A phenylalanine on one helix of serine acetyltransferase, flanked by valine, methionine and leucine, marked the site addressed here. The neighbouring helix of this target carried a row of leucines edged by lysines, and a short proline-containing loop joined the two. No binding was measured: every structure and every outcome described here was a computational prediction.

Target sequence: MSLMNKSVFLMTKLYSKNVPFVPRFMQQLNRLIFATDIPRSVQIGQGTKFAHSGLGCVIHEKAVIGKNCKLLQNVTVGGRGKHGTPVIGDNVLIGANATIAGGIKVGNNATIGAMSLVIEDVPEGATVVGIPAKPIQTR

Starting minibinder sequence: SARMKRAVKMPRGFTRLLKNHLDRKEAAEPNSKETLEGKADYAKMKDMLKELEEMYAAEEAAN

Here is the predicted structure of the unmutated complex.
């Protein structure tokens, strides 16, 4: 597991335990060293990995990301509209440069194609691609 | 470089802050599950600090 991924998981764990100051400094350090914008308050499930040390990733502070996901570089998980942030399930693959925005749910085992704009719910097991992202038939 | 040396100095500082916080917790609740887990978290922090320092030492040697 890369140094970046170790740092992010310890940061969020310490934040959840109300350790003062340290998670904030880790967040600042991660931005400086890895060029990754992952806030200390994000909920990330065990086994989830950021490929390429999370280079260019921007994650909303209230995002929820499940277990055993894989996020490639330059992924954005952001708010859209009034109050919503994404909830991403387990075992989701998020391709490089994809944007997931708004109060949507990405079902377990979904695949998000590279460079996709995901602004609608993604059914469990579906593969979505495009701008805006739409489900495709997979074999 | 000055940016890289600063990036190593900051984690030394917050590693010390983590130790101080955890020592305070241990004094209040010795041998609790939370205290034992905190010691493991501190050990992980120290290991990551060492890895970071090695990374910057290797980068300086290459430049």

The binder presented two helices to the site. Each candidate was made from the working design, meaning the highest-ranked sequence up to that point, and was compared with it.

The first candidate carried tryptophan in place of Glu37, a residue of the binder's second helix that lay against target Lys13 and Lys17 and formed salt bridges with both. It ranked far lower, and the starting sequence remained the working design. The binder could no longer be placed reliably, so no contacts could be assigned to the tryptophan. A bulky indole may have been hard to accommodate beside the lysines, and the loss of charge pairing may have added to the cost.

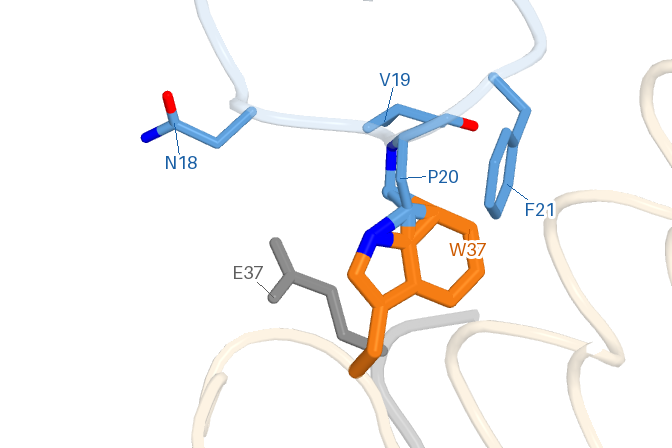
Tryptophan (orange) in place of binder Glu37 (gray), with the previous binder superimposed on the new pose and target Asn18, Val19, Pro20 and Phe21 in blue. These views use one predicted model apiece and draw its polar contacts as dashes; a bond that most other predictions lack is treated as absent in the text.

Further along the same helix, proline was tried in place of Leu52, which had rested against target Leu3 and Ile33. The modelled interface deteriorated sharply, and the substitution was dropped. No dependable arrangement of the two chains emerged. Proline lacks the amide hydrogen needed for helical hydrogen bonding, so it probably distorted the helix while also removing a side chain that bridged both target helices.

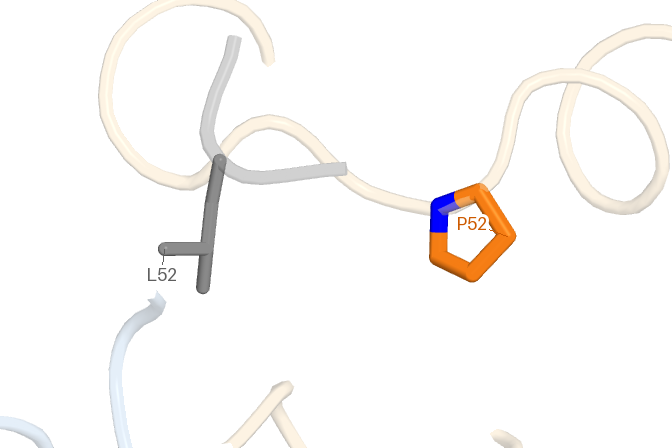
Proline in place of binder Leu52, with the previous binder superimposed on the new pose.

The next candidate had leucine in place of Pro11, which contacted target Leu29 from the binder's first helix. It ranked higher and became the working design. The leucine kept the contact with target Leu29; elsewhere, binder Arg6 came to lie against target Leu32, and binder Phe14 lost touch with target Val22. Leucine probably supported a more regular helix while offering a suitable aliphatic surface to a nonpolar patch.

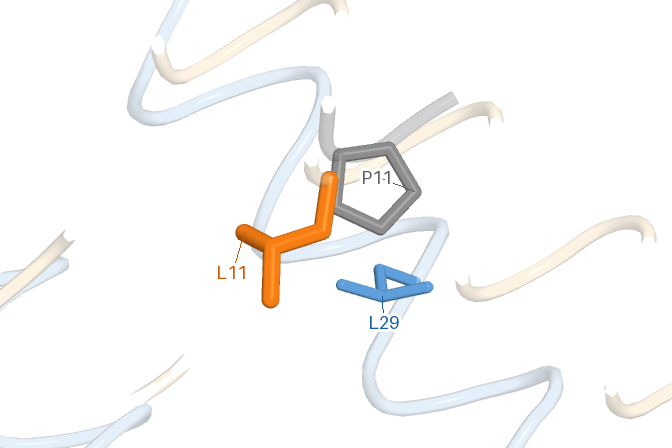
Leucine in place of binder Pro11, shown with target Leu29.

Valine was then tested in place of Leu18, a residue of the binder's first helix that met target Leu14. This candidate ranked far below the working design and was set aside. Its position on the target was too uncertain for contacts to be read. Valine is shorter than leucine and branches at the β-carbon, so it may have both fallen short of the target and suited the helix less well.

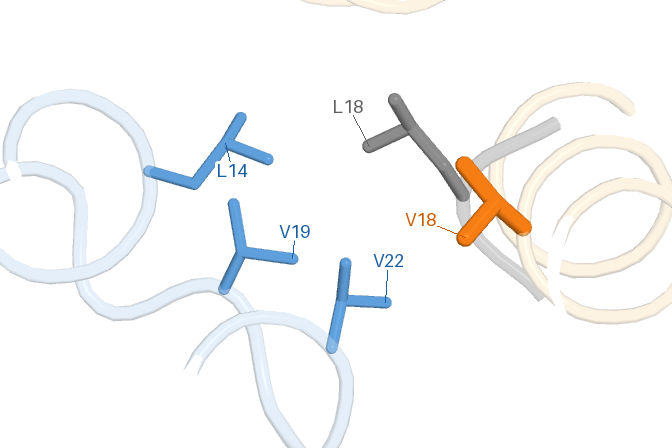
Valine in place of binder Leu18, shown with target Leu14, Val19 and Val22.

Another candidate put valine in place of Met45, which reached from the binder's second helix to target Leu10 and Met26. The modelled interface deteriorated greatly, and methionine was retained. The prediction gave no trustworthy placement of the binder. Methionine had touched both target helices, a span that a short, branched side chain presumably could not cover.

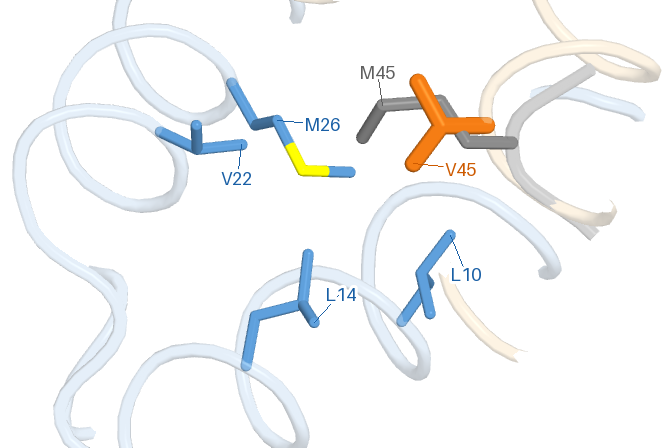
Valine in place of binder Met45, shown with target Leu10, Leu14, Val22 and Met26.

In the binder's first helix, isoleucine was introduced in place of Ala7, whose methyl group sat against target Ile33. The candidate ranked much lower and was not carried forward. How it would sit on the target was left unresolved. The chains probably approached too closely here to admit a large branched side chain, even one matching the hydrophobic surroundings.

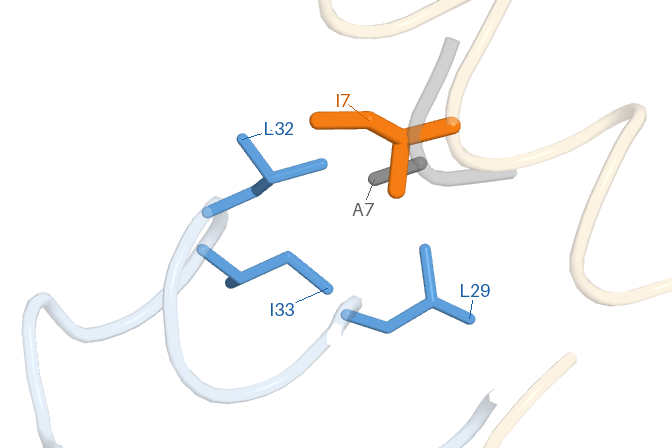
Isoleucine in place of binder Ala7, shown with target Leu29, Leu32 and Ile33.

Two binder substitutions were next made together: asparagine in place of His21 and phenylalanine in place of Lys44. The histidine had lain on Val19 and Pro20 of the target loop, while the lysine had stood near the like charge of target Lys13. The pair ranked lower, and neither was kept. Binder Asn21 only grazed the loop, whereas Phe44 made contact with target Lys6, Phe9 and Leu10. Poorer coverage of the loop by a small polar side chain may have outweighed the new packing, although the two effects were not separated.

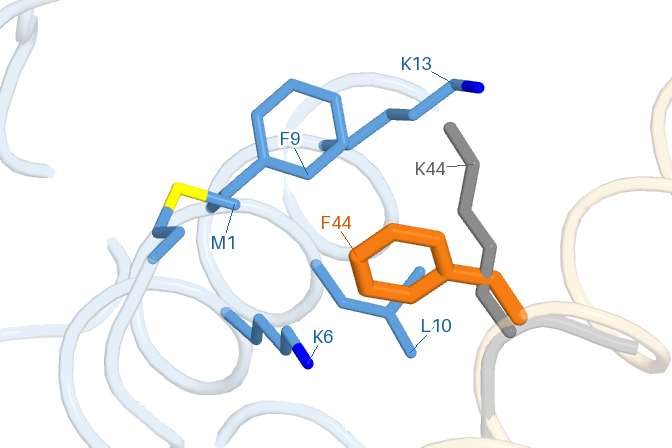
Phenylalanine in place of binder Lys44, shown with target Lys6, Phe9, Leu10 and Lys13.

Glutamate in place of Met10 altered a position on the binder's first helix that leaned on target Leu29. The modelled interface deteriorated, so the working design stayed as it was. The glutamate made only marginal contact with that leucine. A carboxylate favors water over a hydrocarbon surface and was probably a poor replacement for the nonpolar methionine.

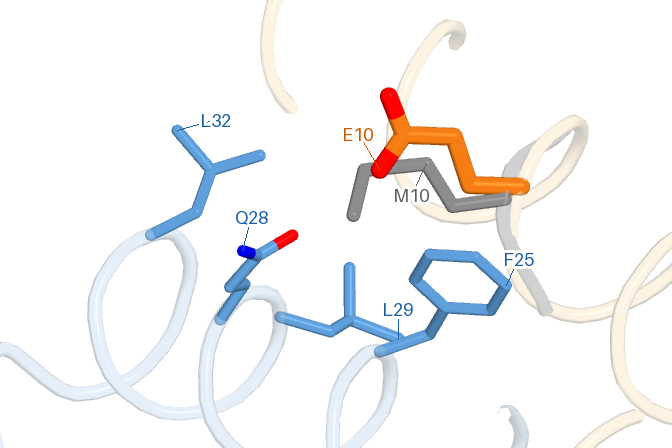
Glutamate in place of binder Met10, shown with target Phe25, Gln28, Leu29 and Leu32.

The following candidate carried isoleucine in place of Met45, the binder residue in contact with target Leu10 and Met26. It ranked far lower and was discarded. As with valine, the complex could not be modelled with confidence. Because isoleucine is about as large as methionine, the two results suggested that hydrophobic bulk was insufficient and that the position needed the reach and flexibility of an unbranched chain.

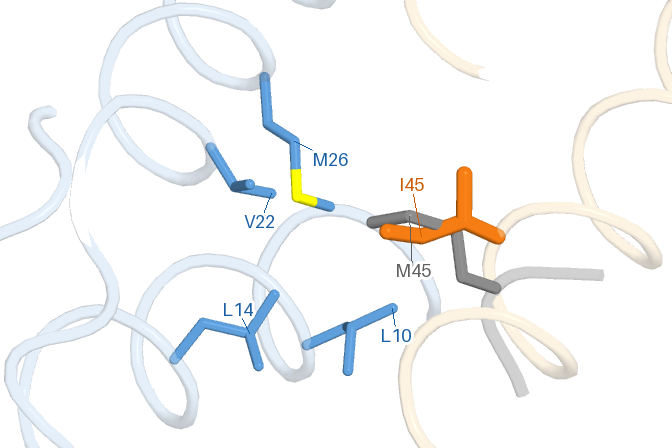
Isoleucine in place of binder Met45, shown with target Leu10, Leu14, Val22 and Met26.

Tyrosine was examined in place of His21, the binder residue lying on target Val19 and Pro20. The modelled interface improved, and Tyr21 entered the working design. The tyrosine touched the same loop residues, so the contacts alone did not explain the gain. Aromatic rings often stack well on proline, and the larger ring may have covered the loop more fully, a reading consistent with the scant contact made earlier by asparagine.

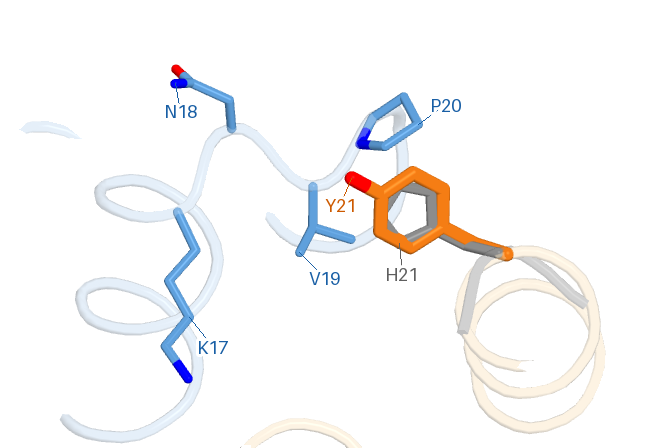
Tyrosine in place of binder His21, shown with target Lys17, Asn18, Val19 and Pro20.

A further candidate combined arginine in place of Asp41 with glycine in place of Leu52, both on the binder's second helix. The aspartate had touched target Leu10, Lys13 and Leu14 and formed salt bridges with Lys13 and Lys17; the leucine had contacted target Leu3 and Ile33. The combination ranked far lower and was rejected. No reliable binding geometry was predicted. Arginine would bring positive charge to the lysines, and glycine would remove packing and loosen the helix, so either or both could have been responsible.

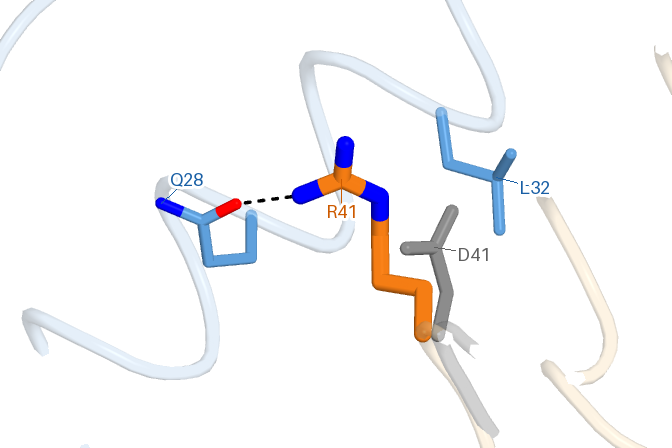
Arginine in place of binder Asp41, with the previous binder superimposed on the new pose and target Gln28 and Leu32 drawn.

On the same helix, leucine in place of Gly38 was paired with glutamate in place of Lys44. The glycine had only brushed target Lys17, and the lysine had remained close to target Lys13. This candidate ranked higher, and both substitutions were carried forward. Binder Leu38 lightly touched target Leu14 and Val19, while Glu44 lay against target Leu10 and formed a salt bridge with Lys13. Binder Met48 picked up contact with target Leu10, and binder Arg3 lost its hydrogen bonds to the backbone of target Leu32 and Ile33. Turning a repulsion into an attraction was a plausible explanation, but neither substitution was tested alone.

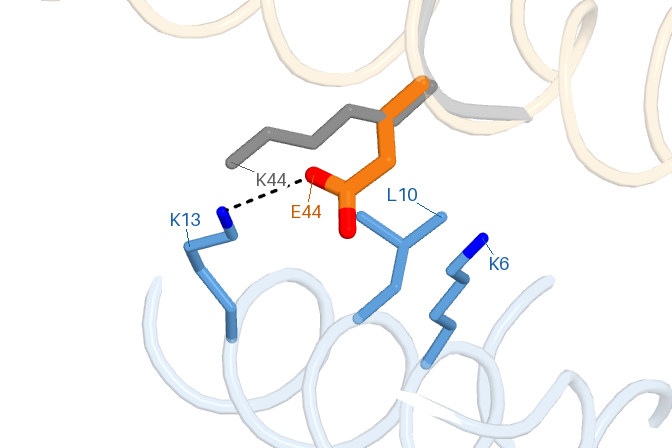
Glutamate in place of binder Lys44, shown with target Lys6, Leu10 and Lys13.

Isoleucine was next put in place of Phe14, which projected from the binder's first helix onto target Phe25, Met26 and Leu29. The modelled interface improved, making this the new working design. The isoleucine kept the same partners; binder Met10 gained contact with target Gln28, and binder Met48 lost its contact with target Leu10. The more compact side chain may have let the helix settle differently, though these small shifts did not clearly account for the result.

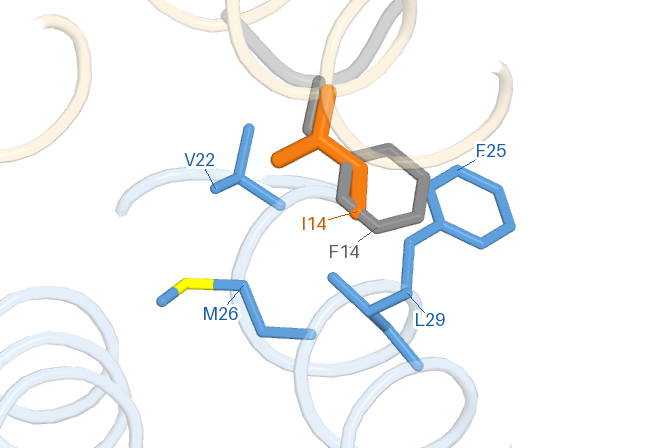
Isoleucine in place of binder Phe14, shown with target Val22, Phe25, Met26 and Leu29.

With serine in place of Ala7, the series returned to the binder position facing target Ile33. The ranking was essentially unchanged, and alanine was kept. Serine preserved the contact with that residue. Set beside the isoleucine result, this suggested that small size mattered more here than strict hydrophobicity.

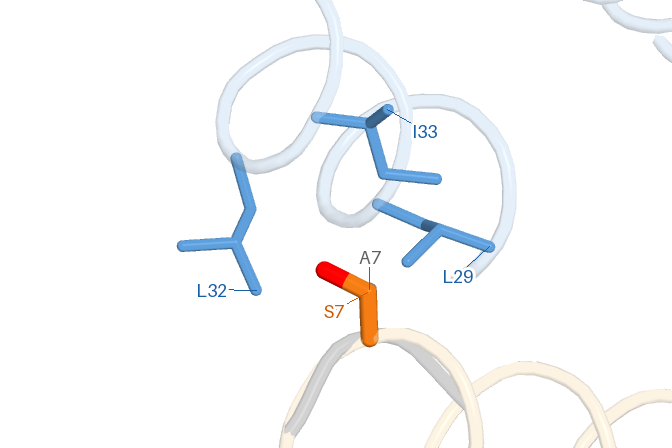
Serine in place of binder Ala7, shown with target Leu29, Leu32 and Ile33.

The binder then received lysine in place of Arg3 and leucine in place of Glu37. In the working design, the arginine rested on target Leu32, and the glutamate by now only skimmed target Lys17. The candidate ranked about level with the working design, and neither substitution was adopted. Binder Lys3 still met target Leu32, and Leu37 made similarly faint contact with target Lys17. Unless opposing effects cancelled, the charge at binder position 37 was dispensable in this background, which hinted that bulk had contributed to the earlier tryptophan result.

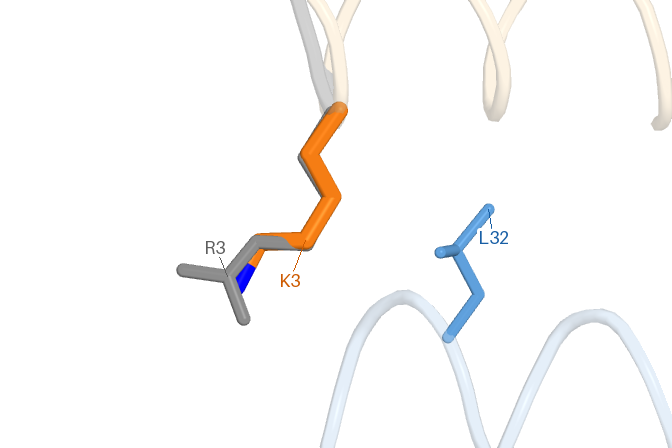
Lysine in place of binder Arg3, shown with target Leu32.

Another pairing gave the binder phenylalanine in place of Ile14 and isoleucine in place of Asp41. Ile14 had contacted target Phe25, Met26 and Leu29, while Asp41 had lain against target Leu10 and Leu14 and paired with Lys13 and Lys17. The modelled interface deteriorated severely, and the working design was retained. Binder Phe14 kept the same partners, and Ile41 touched target Leu10, Lys13 and Leu14 but could form no salt bridges. Binder Glu37, Met48 and Met55 gained contact with target Lys17, Leu10 and Leu3, respectively, whereas binder Met10, Met45 and Met48 parted from target Gln28, Met26 and Lys6. Restoring phenylalanine undid an earlier gain, and the lost charge pairing probably added to the decline, although its share was not established.

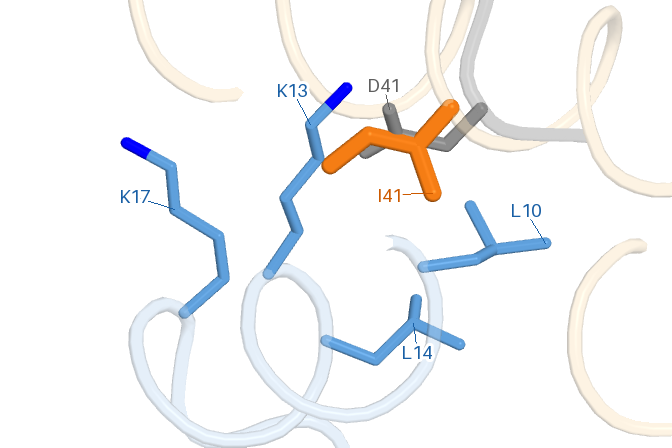
Isoleucine in place of binder Asp41, shown with target Leu10, Lys13, Leu14 and Lys17.

The best design overall carried leucine in place of Pro11, isoleucine in place of Phe14, tyrosine in place of His21, leucine in place of Gly38 and glutamate in place of Lys44. It ranked far higher than the starting sequence, and its interface was predicted with confidence.

Final sequence: SARMKRAVKMLRGITRLLKNYLDRKEAAEPNSKETLELKADYAEMKDMLKELEEMYAAEEAAN

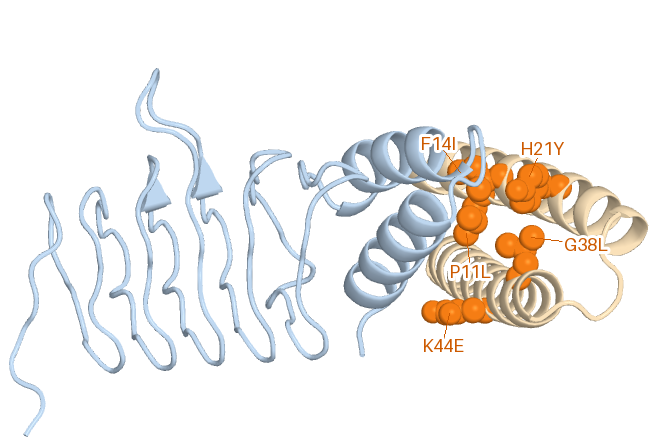
The whole final complex, with the target in pale blue, the binder in pale orange and the side chains that differ from the start as orange spheres.

Taken together, the predictions favored two regular binder helices with closely fitted nonpolar faces. On the binder's first helix, they favored a small residue at position 7 against target Ile33, and methionine at 10 and leucine at 11 around target Leu29. Isoleucine was preferred to phenylalanine at binder position 14, which shared target Phe25 with binder Leu17. Leucine at 18 served target Leu14, and tyrosine at 21 covered target Val19 and Pro20.

On the binder's second helix, the predictions favored unbranched methionine at position 45 between target Leu10 and Met26, and leucine at 52 against target Leu3 and Ile33. They also appeared to favor acidic residues at 41, facing target Lys13 and Lys17, and at 44, facing Lys13, although that evidence came from paired substitutions. Binder Met48 and Glu51 completed the interface near target Leu3 and Lys6 but were never varied. The features to avoid in the binder were proline within either helix, β-branched residues at 18 or 45, bulk at 7, tryptophan at 37, an acidic residue at 10 and, probably, positive charge opposite the target's lysines.